# An antibody Fv against a Bacteroidota/Chlorobiota acyl carrier protein

Target, acyl carrier protein: MSTIINRDSLLELLSTRLQLLEIEKGDVDTEQSLFEQGILDSLSFLEFAVEIEGKYDIELDFSELEPTEFNSIEKLSKIIENAN

Starting Fv: VH: DVQLQESGPSLVKPSQTLSLTCSVTGDSIKIKILSWIRKFPGNRLEYMGYVRYDGSTYYNPSLKSRISITRDTSKNQYYLDLNSVTTEDTATYYCANGIGVYWGQGTLVTVSA VL: DIVLTQSPATLSVTPGNSVSLSCRASQSVIPFLHWYQQKSHESPRLLIKFAMVRESGIPSRFSGSGSGTDFTLSINSVETEDFGMYFCQQSLEQPRTFGGGTKLEIK

The predicted pose of the binder on its target:
């Protein structure tokens, strides 16, 4: 239920980056790695993490996760859902 | 804060099983991955494997079926078993959480006839 | 396995000078590259996580940079407590792997 809302919210947080990359929001694969899709790099990953923490009032500890647990919109939505 | 501490024998004979314990104190709920890492003479580090909070494991293929990593959540302890050791397994053994955020102090294990 | 090649193997520096330590990955690992310090008779200490994020409590003279396959740990104005071994680790793919290390020593 809240996973769908979190997906839309996460895509909206990325909208400025997607515009700069000339990627339509509908063309983002929500199950594939954001790094492999070229949407995030080291700097934008850090910025995105801070934005997520602020929006959802949560703490993200990626150092305790495998990359496959947080590298996609779908995976991040699950983390947010479980934190709330 | 999280504190990790390795314990176990410092001397093991070839062909025996090396068994180590990692004891966790402090904020143990923060640990989602507990890893074992060893440092050989000459400063080479090898990632051995981990156990996750859900009980799933990963083992480095270089160790094949010799390695087992388990845990006892009621004791906040994690265990390393390495079977059929040889002198090539002489190393300092560490437990660490996550990517290596907190590390135990390390325990030197010598495998000698 | 992803191979991490650290260079130089030994780096001699006078305290107060700045240095850069290199870690090259056999394939892209961005941003899953981390830096550790290990002094004699101590455990490794996380310095930089995810290529460029300083761990809490790490002095600002330490910084990380890089992309793709080429990563750098920079230490501005080296202090005497900074001498020791430095390792990089990648956590992108299993098995996780470490570089061979760089020894930072007094000149």
């Amino acid at each position: 239920m809240s996973t769908i809302i979190n997906r839309d919210s996460l895509l909206e947080l990325l909208s400025t980056r997607l515009q700069l990359l000339e990627i339509e929001k509908g063309d983002v694969d929500t199950e594939q790695s954001l790094f492999e899709q070229g949407i995030l790099d080291s700097l934008s990953f850090l910025e995105f993490a801070v934005e997520i923490e602020g929006k959802y009032d949560i703490e993200l500890d990626f150092s305790e996760l495998e990359p496959t647990e947080f590298n996609s919109i779908e995976k991040l939505s699950k983390i947010i859902e479980n934190a709330n | 804060d999280v504190q990790l501490q390795e314990s176990g024998p410092s001397l093991v004979k070839p062909s025996q099983t090396l068994s180590l314990t990692c004891s966790v104190t402090g904020d143990s709920i923060k640990i989602k991955i507990l890893s074992w890492i060893r440092k050989f003479p000459g400063n080479r580090l090898e990632y051995m494997g981990y156990v996750r909070y859900d009980g799933s494991t990963y083992y480095n293929p270089s160790l094949k079926s010799r390695i087992s990593i388990t845990r006892d959540t009621s004791k906040n302890q994690y265990y390393l078993d390495l079977n059929s050791v040889t002198t090539e397994d002489t190393a300092t053994y560490y437990c660490a959480n996550g990517i290596g955020v907190y590390w135990g102090q390390g325990t030197l294990v010598t495998v000698s006839a | 396995d992803i191979v991490l090649t650290q260079s130089p193997a030994t780096l001699s520096v006078t305290p107060g000078n700045s240095v850069s330590l290199s870690c090259r990955a056999s394939q892209s690992v961005i941003p899953f590259l981390h830096w550790y310090q290990q002094k004699s008779h101590e455990s490794p200490r996380l310095l930089i996580k995810f290529a460029m994020v300083r761990e809490s409590g790490i002095p600002s003279r330490f910084s990380g940079s890089g992309s793709g396959t080429d990563f750098t740990l920079s230490i501005n104005s080296v202090e005497t407590e900074d001498f020791g071994m430095y390792f990089c680790q990648q956590s992108l793919e299993q098995p996780r792997t470490f570089g061979g290390g760089t020894k930072l020593e007094i000149k």

The site combines helical target residues (F35, S42, L43, F45, L46, P67, E69) with loop residues (F62, S63, E64, L65, E66, F70). The light chain covers the hydrophobic part, while the heavy chain mainly meets S63 to E69. Numbering is sequential along each chain, and binder residues are marked heavy or light.

All structures and binding effects here are computed, not measured in a laboratory. Each variant is compared with the baseline, the best design up to that point.

## Light F50→L + V53→T

Light F50 rests against target F45, F62 and S63, and light V53 against L46. The pair is predicted to weaken affinity sharply. No reliable pose emerges, perhaps because losing a ring and adding a hydroxyl both reduce hydrophobic cover.

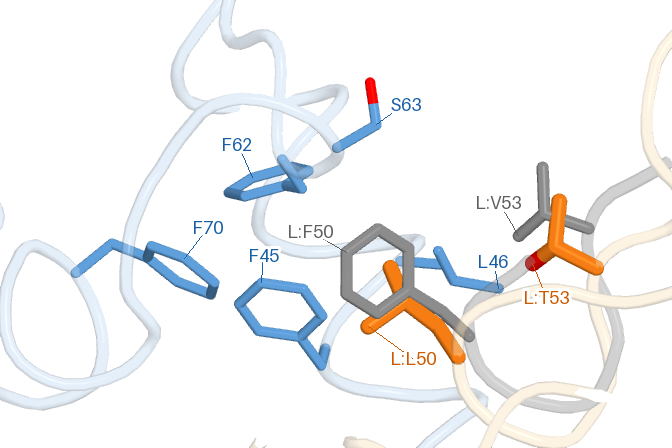
Light F50→L + V53→T near target F45, L46, F62 and S63, with old side chains gray, new ones orange and target residues blue. These views use one predicted model apiece and draw its polar contacts as dashes; the discussion ignores those that don't recur across predictions.

## Heavy G98→S + V101→P + light S91→R

Heavy G98 hydrogen-bonds to target E64 through its backbone; heavy V101 grazes S63, and light S91 grazes E66 and P67. The model says the interface becomes much weaker. It cannot place the binder with confidence. Crowding or a distorted CDR-H3 could be responsible.

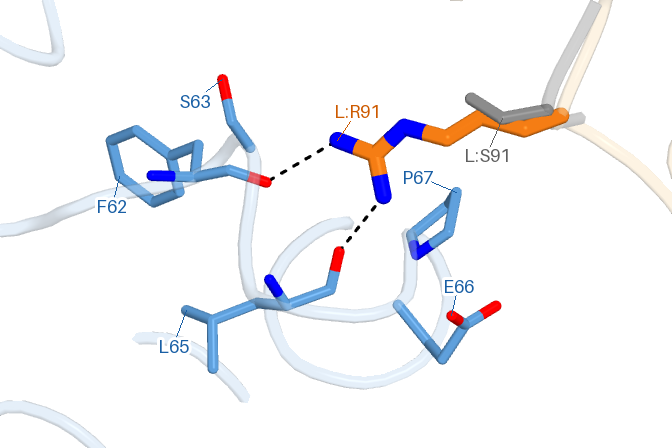
Light S91→R near target L65, E66 and P67.

## Light M52→F + L92→G

Light M52 lies against target S42, L43 and L46, while light L92 just reaches P67. The predicted verdict is a badly impaired binder. The pose is uncertain: a rigid ring may fit less well than methionine, or glycine may loosen CDR-L3.

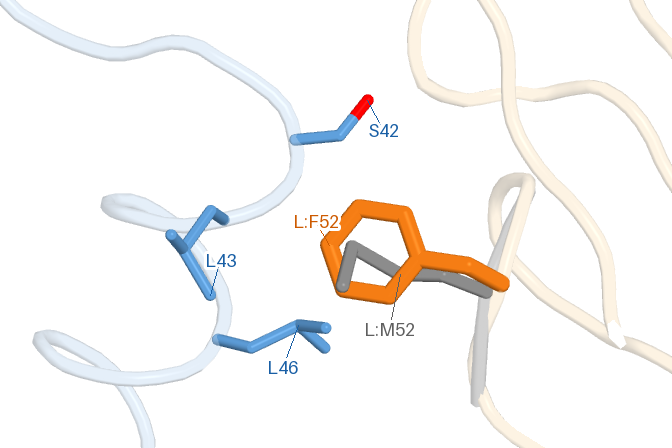
Light M52→F beside target S42, L43 and L46.

## Heavy I33→M + N97→F + G98→S

All three original residues hydrogen-bond to target E64, and heavy I33 also contacts L65 and E66. Predicted affinity falls steeply. No dependable pose remains. Phenylalanine cannot reproduce asparagine's side-chain hydrogen bonding, a plausible cause that this combination does not isolate.

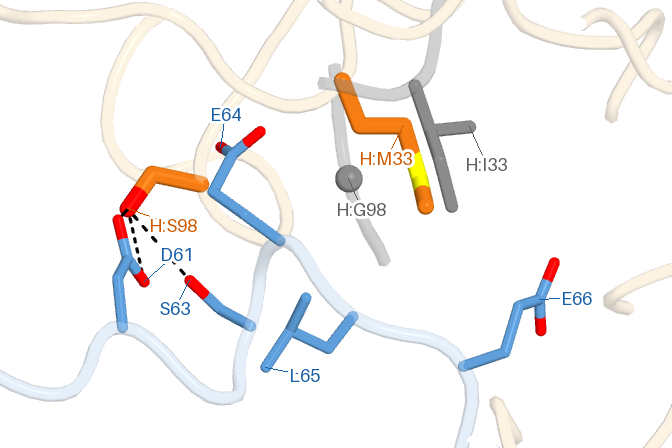
Heavy I33→M + G98→S along target S63 to E66.

## Light A51→T

Light A51 only brushes target S42. The model says threonine strengthens the interface. It sits against S42 and forms a hydrogen bond with it, so a slightly larger, polar side chain seems to suit this serine. The substitution joins the baseline.

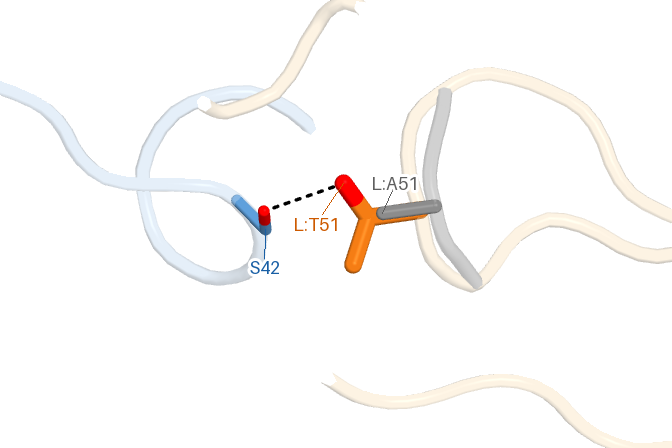
Light A51→T beside target S42.

## Light P31→L + Q94→H

Light P31 contacts target F35, S42 and F45, and light Q94 hydrogen-bonds to E66. The computed verdict is an improved binder, and both substitutions carry forward.

Light L31 keeps F35 and S42 and trades F45 for L46, while light H94 preserves the E66 bond. Light I30 gains contact with F35, and light L92 with P67. Lost are the light T51 bond to S42 and the contacts of light F50 with F45 and heavy I33 with L65. Better hydrophobic fit may outweigh these losses, though neither substitution is tested alone.

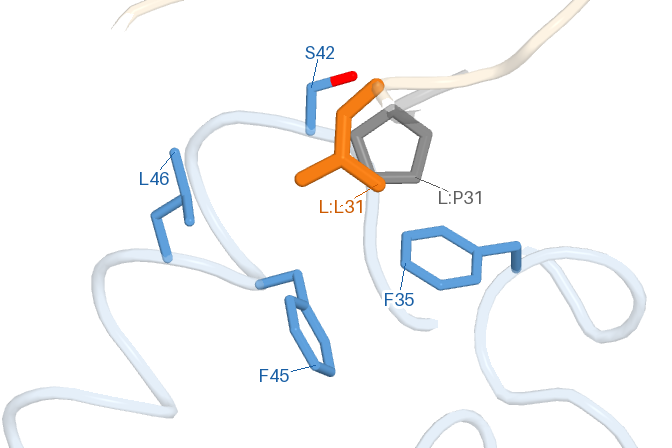
Light P31→L among target F35, S42, F45 and L46.

## Heavy Y50→W + light F50→D

Heavy Y50 hydrogen-bonds to target E66, and light F50 lies against F62 and S63. Affinity is expected to drop sharply. The model finds no convincing pose. Aspartate puts a negative charge beside a hydrophobic patch on an acidic target, and tryptophan's bulk may add strain.

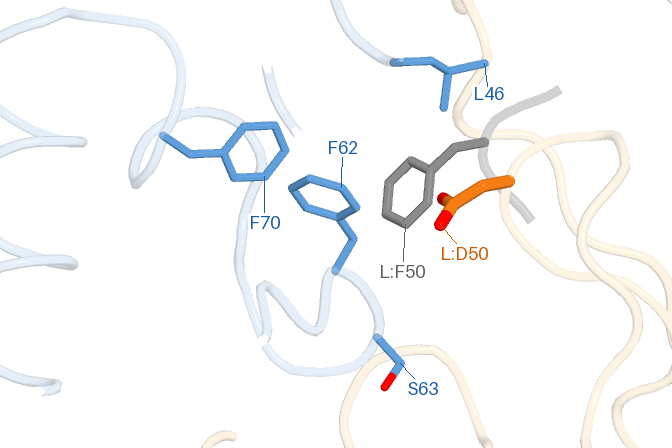
Light F50→D near target L46, F62, S63 and F70.

## Heavy I33→M + L34→W + light H94→K

Heavy I33 contacts target E64 and bonds to it through the backbone, heavy L34 has no stable target contact, and light H94 hydrogen-bonds to E66. The model says the interface is greatly weakened. Without a trustworthy pose the cause is unclear, although tryptophan could disturb the packing beneath CDR-H1.

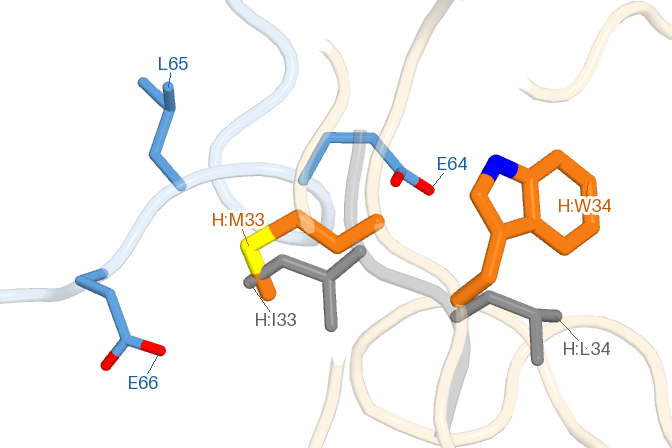
Heavy I33→M + L34→W near target E64, L65 and E66.

## Heavy K32→N + light L31→P + L92→M

Heavy K32 lies along target E64 with a backbone hydrogen bond; light L31 contacts F35, S42 and L46, and light L92 contacts P67. The predicted verdict is an impaired binder.

Heavy N32 adds a bond to the E64 backbone, and light T51 and M52 regain their interactions with S42. However, light P31 misses L46, light M92 only skims P67, and light I30 leaves F35. The polar gains apparently do not repay the lost hydrophobic contact.

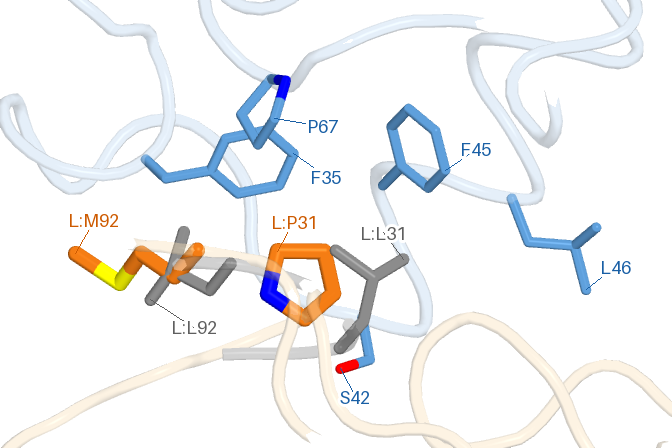
Light L31→P + L92→M near target F35, S42, L46 and P67.

## Heavy I33→V

Heavy I33 touches target E64 and bonds to it through the backbone. Removing one methyl group is predicted to weaken affinity severely. The binder no longer docks reliably, suggesting that this position needs more reach than valine offers.

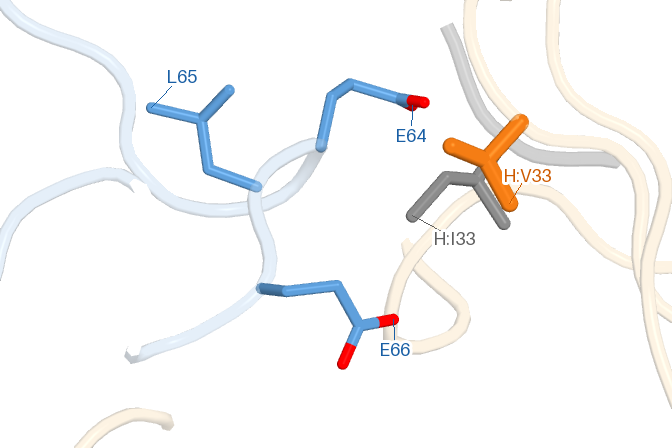
Heavy I33→V near target E64, L65 and E66.

## Heavy I33→M + Y50→T + R52→K

Heavy I33 engages target E64, heavy Y50 hydrogen-bonds to E66, and heavy R52 forms a salt bridge with E69. The model says this set strengthens the interface, and all three enter the baseline.

Heavy M33 loses the backbone bond but spans E64, L65 and E66. Heavy T50 has no lasting contact, heavy K52 keeps the salt bridge, and light H94 settles closer against E66. Removing tyrosine may make room for methionine, which would help explain why it fares better here than in its earlier combinations.

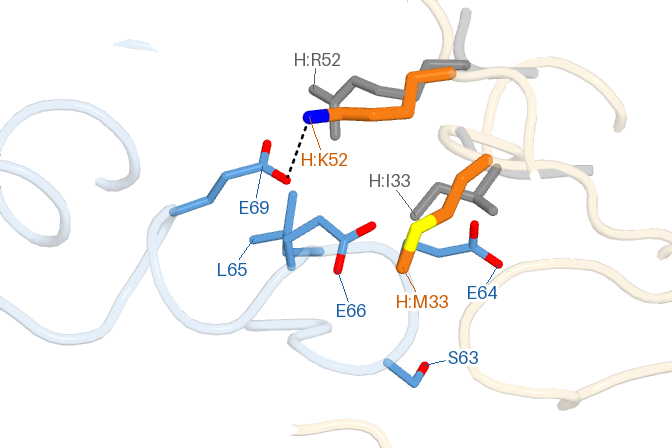
Heavy I33→M + R52→K near target E64, L65, E66 and E69.

## Light S91→D + L92→Y + R96→E

Light S91 grazes target P67, light L92 rests on it, and light R96 forms a salt bridge with E66. The computed verdict is an impaired binder. The salt bridge disappears and light Y92 scarcely reaches P67. Heavy G98 also loses its E64 bond, and light H94 its close fit against E66. Two new carboxylates probably repel this acidic stretch.

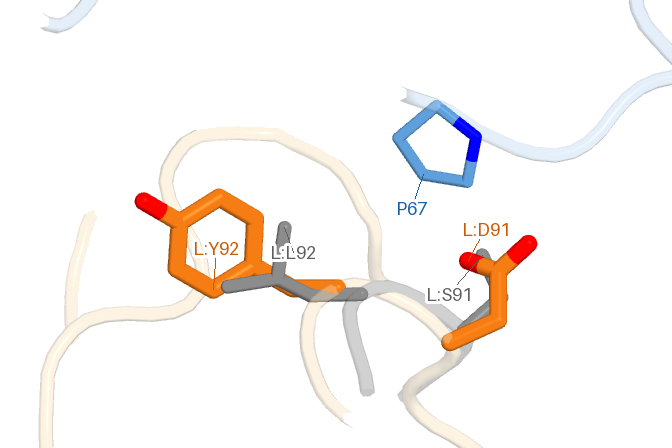
Light S91→D + L92→Y beside target P67.

## Heavy I29→K

Heavy I29 makes no persistent target contact. Lysine leaves predicted affinity about as it is. It makes no stable contact either, so its charge is probably too remote to help, and the baseline keeps isoleucine.

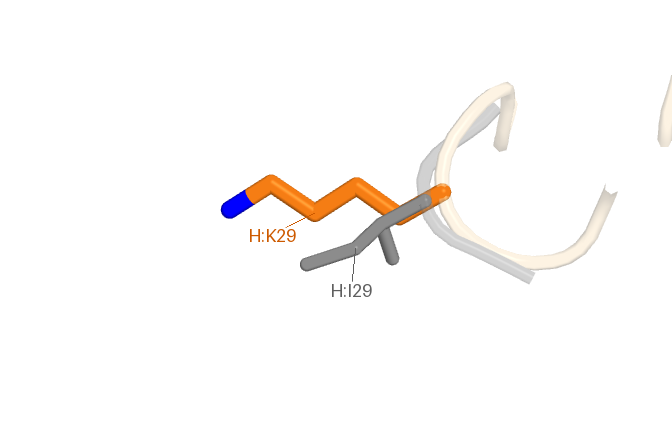
Heavy I29→K, with no target residue close enough to draw.

## Heavy L34→W + light T51→A + H94→K

Heavy L34 and light T51 have no steady hold on the target in this baseline, whereas light H94 lies against E66 and hydrogen-bonds to it. The model says the interface is far weaker. The pose is unresolved, so contacts cannot explain the loss.

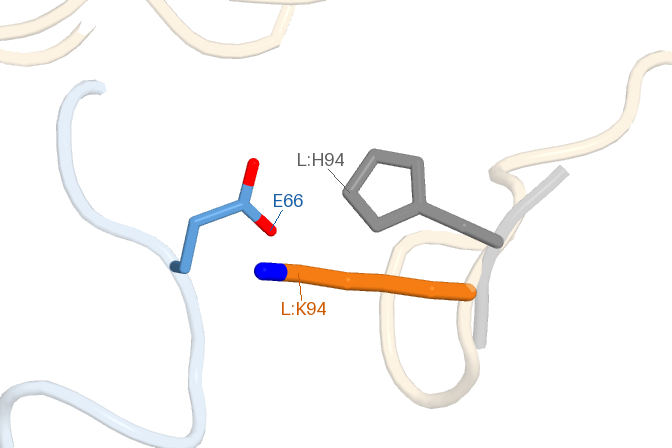
Light H94→K beside target E66.

## Heavy L34→W + light H94→K

Here light T51 stays, while heavy L34, without stable contacts, and light H94, bonded to target E66, change. The predicted verdict is a severely impaired binder. Again no credible pose forms, so this pair suffices for the loss. Tryptophan may disrupt the heavy domain, or lysine may fit poorly despite its complementary charge; the two are never separated.

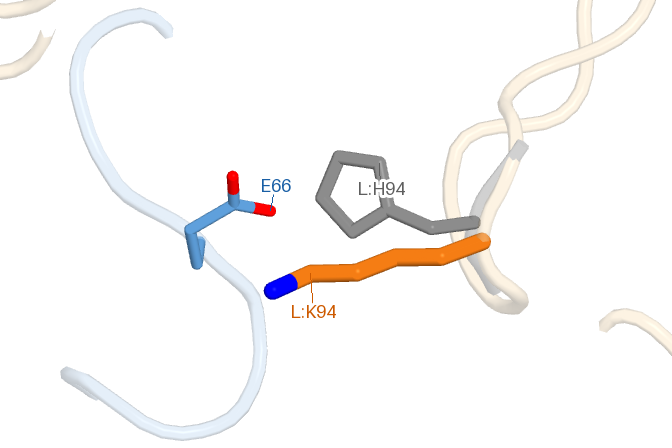
Light H94→K beside target E66, with the variant laid onto the earlier design's pose.

## Light F50→I + L92→G

Light F50 contacts target F62 and S63, and light L92 contacts P67. Predicted affinity drops heavily, and the binder's placement is uncertain. Leucine, aspartate and isoleucine at light 50 all accompany large losses. That suggests the ring matters, although each comes with another substitution, here one that removes the side chain meeting P67.

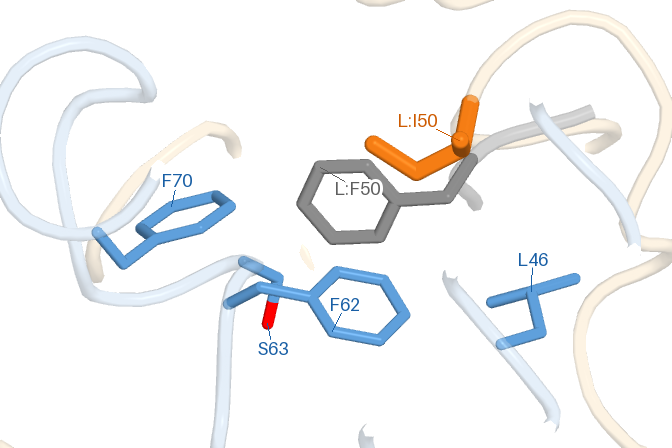
Light F50→I near target L46, F62, S63 and F70.

## Heavy G98→D + light V53→Y + S91→N

Heavy G98 bonds to target E64 through its backbone, light V53 contacts L46, and light S91 brushes P67. The model says the interface weakens greatly. Heavy D98 loses the bond and only grazes S63 and E64. Light Y53 retains L46, but light L31 loses it, and light N91 stays marginal at P67. Given the serine variants too, heavy 98 may have little room for any side chain.

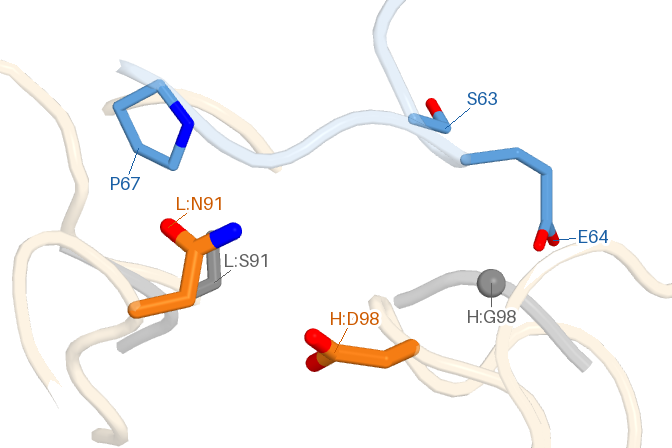
Heavy G98→D + light S91→N near target S63, E64 and P67.

## The resulting design

The best design carries heavy I33→M + Y50→T + R52→K and light P31→L + A51→T + Q94→H. It is predicted to bind far better than the start, with a confidently modelled interface.

Final Fv: VH: DVQLQESGPSLVKPSQTLSLTCSVTGDSIKIKMLSWIRKFPGNRLEYMGTVKYDGSTYYNPSLKSRISITRDTSKNQYYLDLNSVTTEDTATYYCANGIGVYWGQGTLVTVSA VL: DIVLTQSPATLSVTPGNSVSLSCRASQSVILFLHWYQQKSHESPRLLIKFTMVRESGIPSRFSGSGSGTDFTLSINSVETEDFGMYFCQQSLEHPRTFGGGTKLEIK

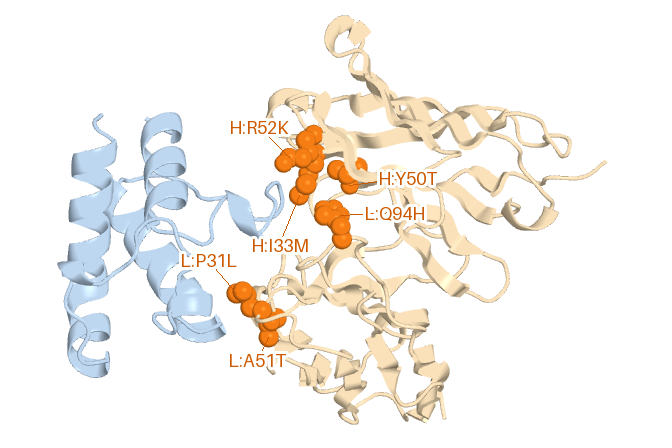
The whole complex, with the target pale blue, the binder pale orange and side chains that differ from the start as orange spheres.

## What this target wants

The predictions favor broad hydrophobic cover from the light chain: I30, L31 and F32 around target F35; L31, M52 and V53 at L46; aromatic F50 at F62; and F32 and L92 at P67. Threonine at light 51 helps when introduced, though its S42 bond does not persist.

Along the acidic stretch, they favor hydrogen bonds from heavy K32, N97 and G98 to target E64, and from the heavy I99 backbone to S63. A long nonpolar side chain at heavy 33 spans E64 to E66, with methionine working alongside a small residue at heavy 50. Light H94 and R96 pair with E66, and a positive charge at heavy 52 meets E69.

They disfavor valine at heavy 33 and the pairing of heavy W34 with light K94. On evidence from combined substitutions, they also argue against replacing light F50 or heavy G98, using glycine at light 92, and bringing carboxylates near the target's glutamates.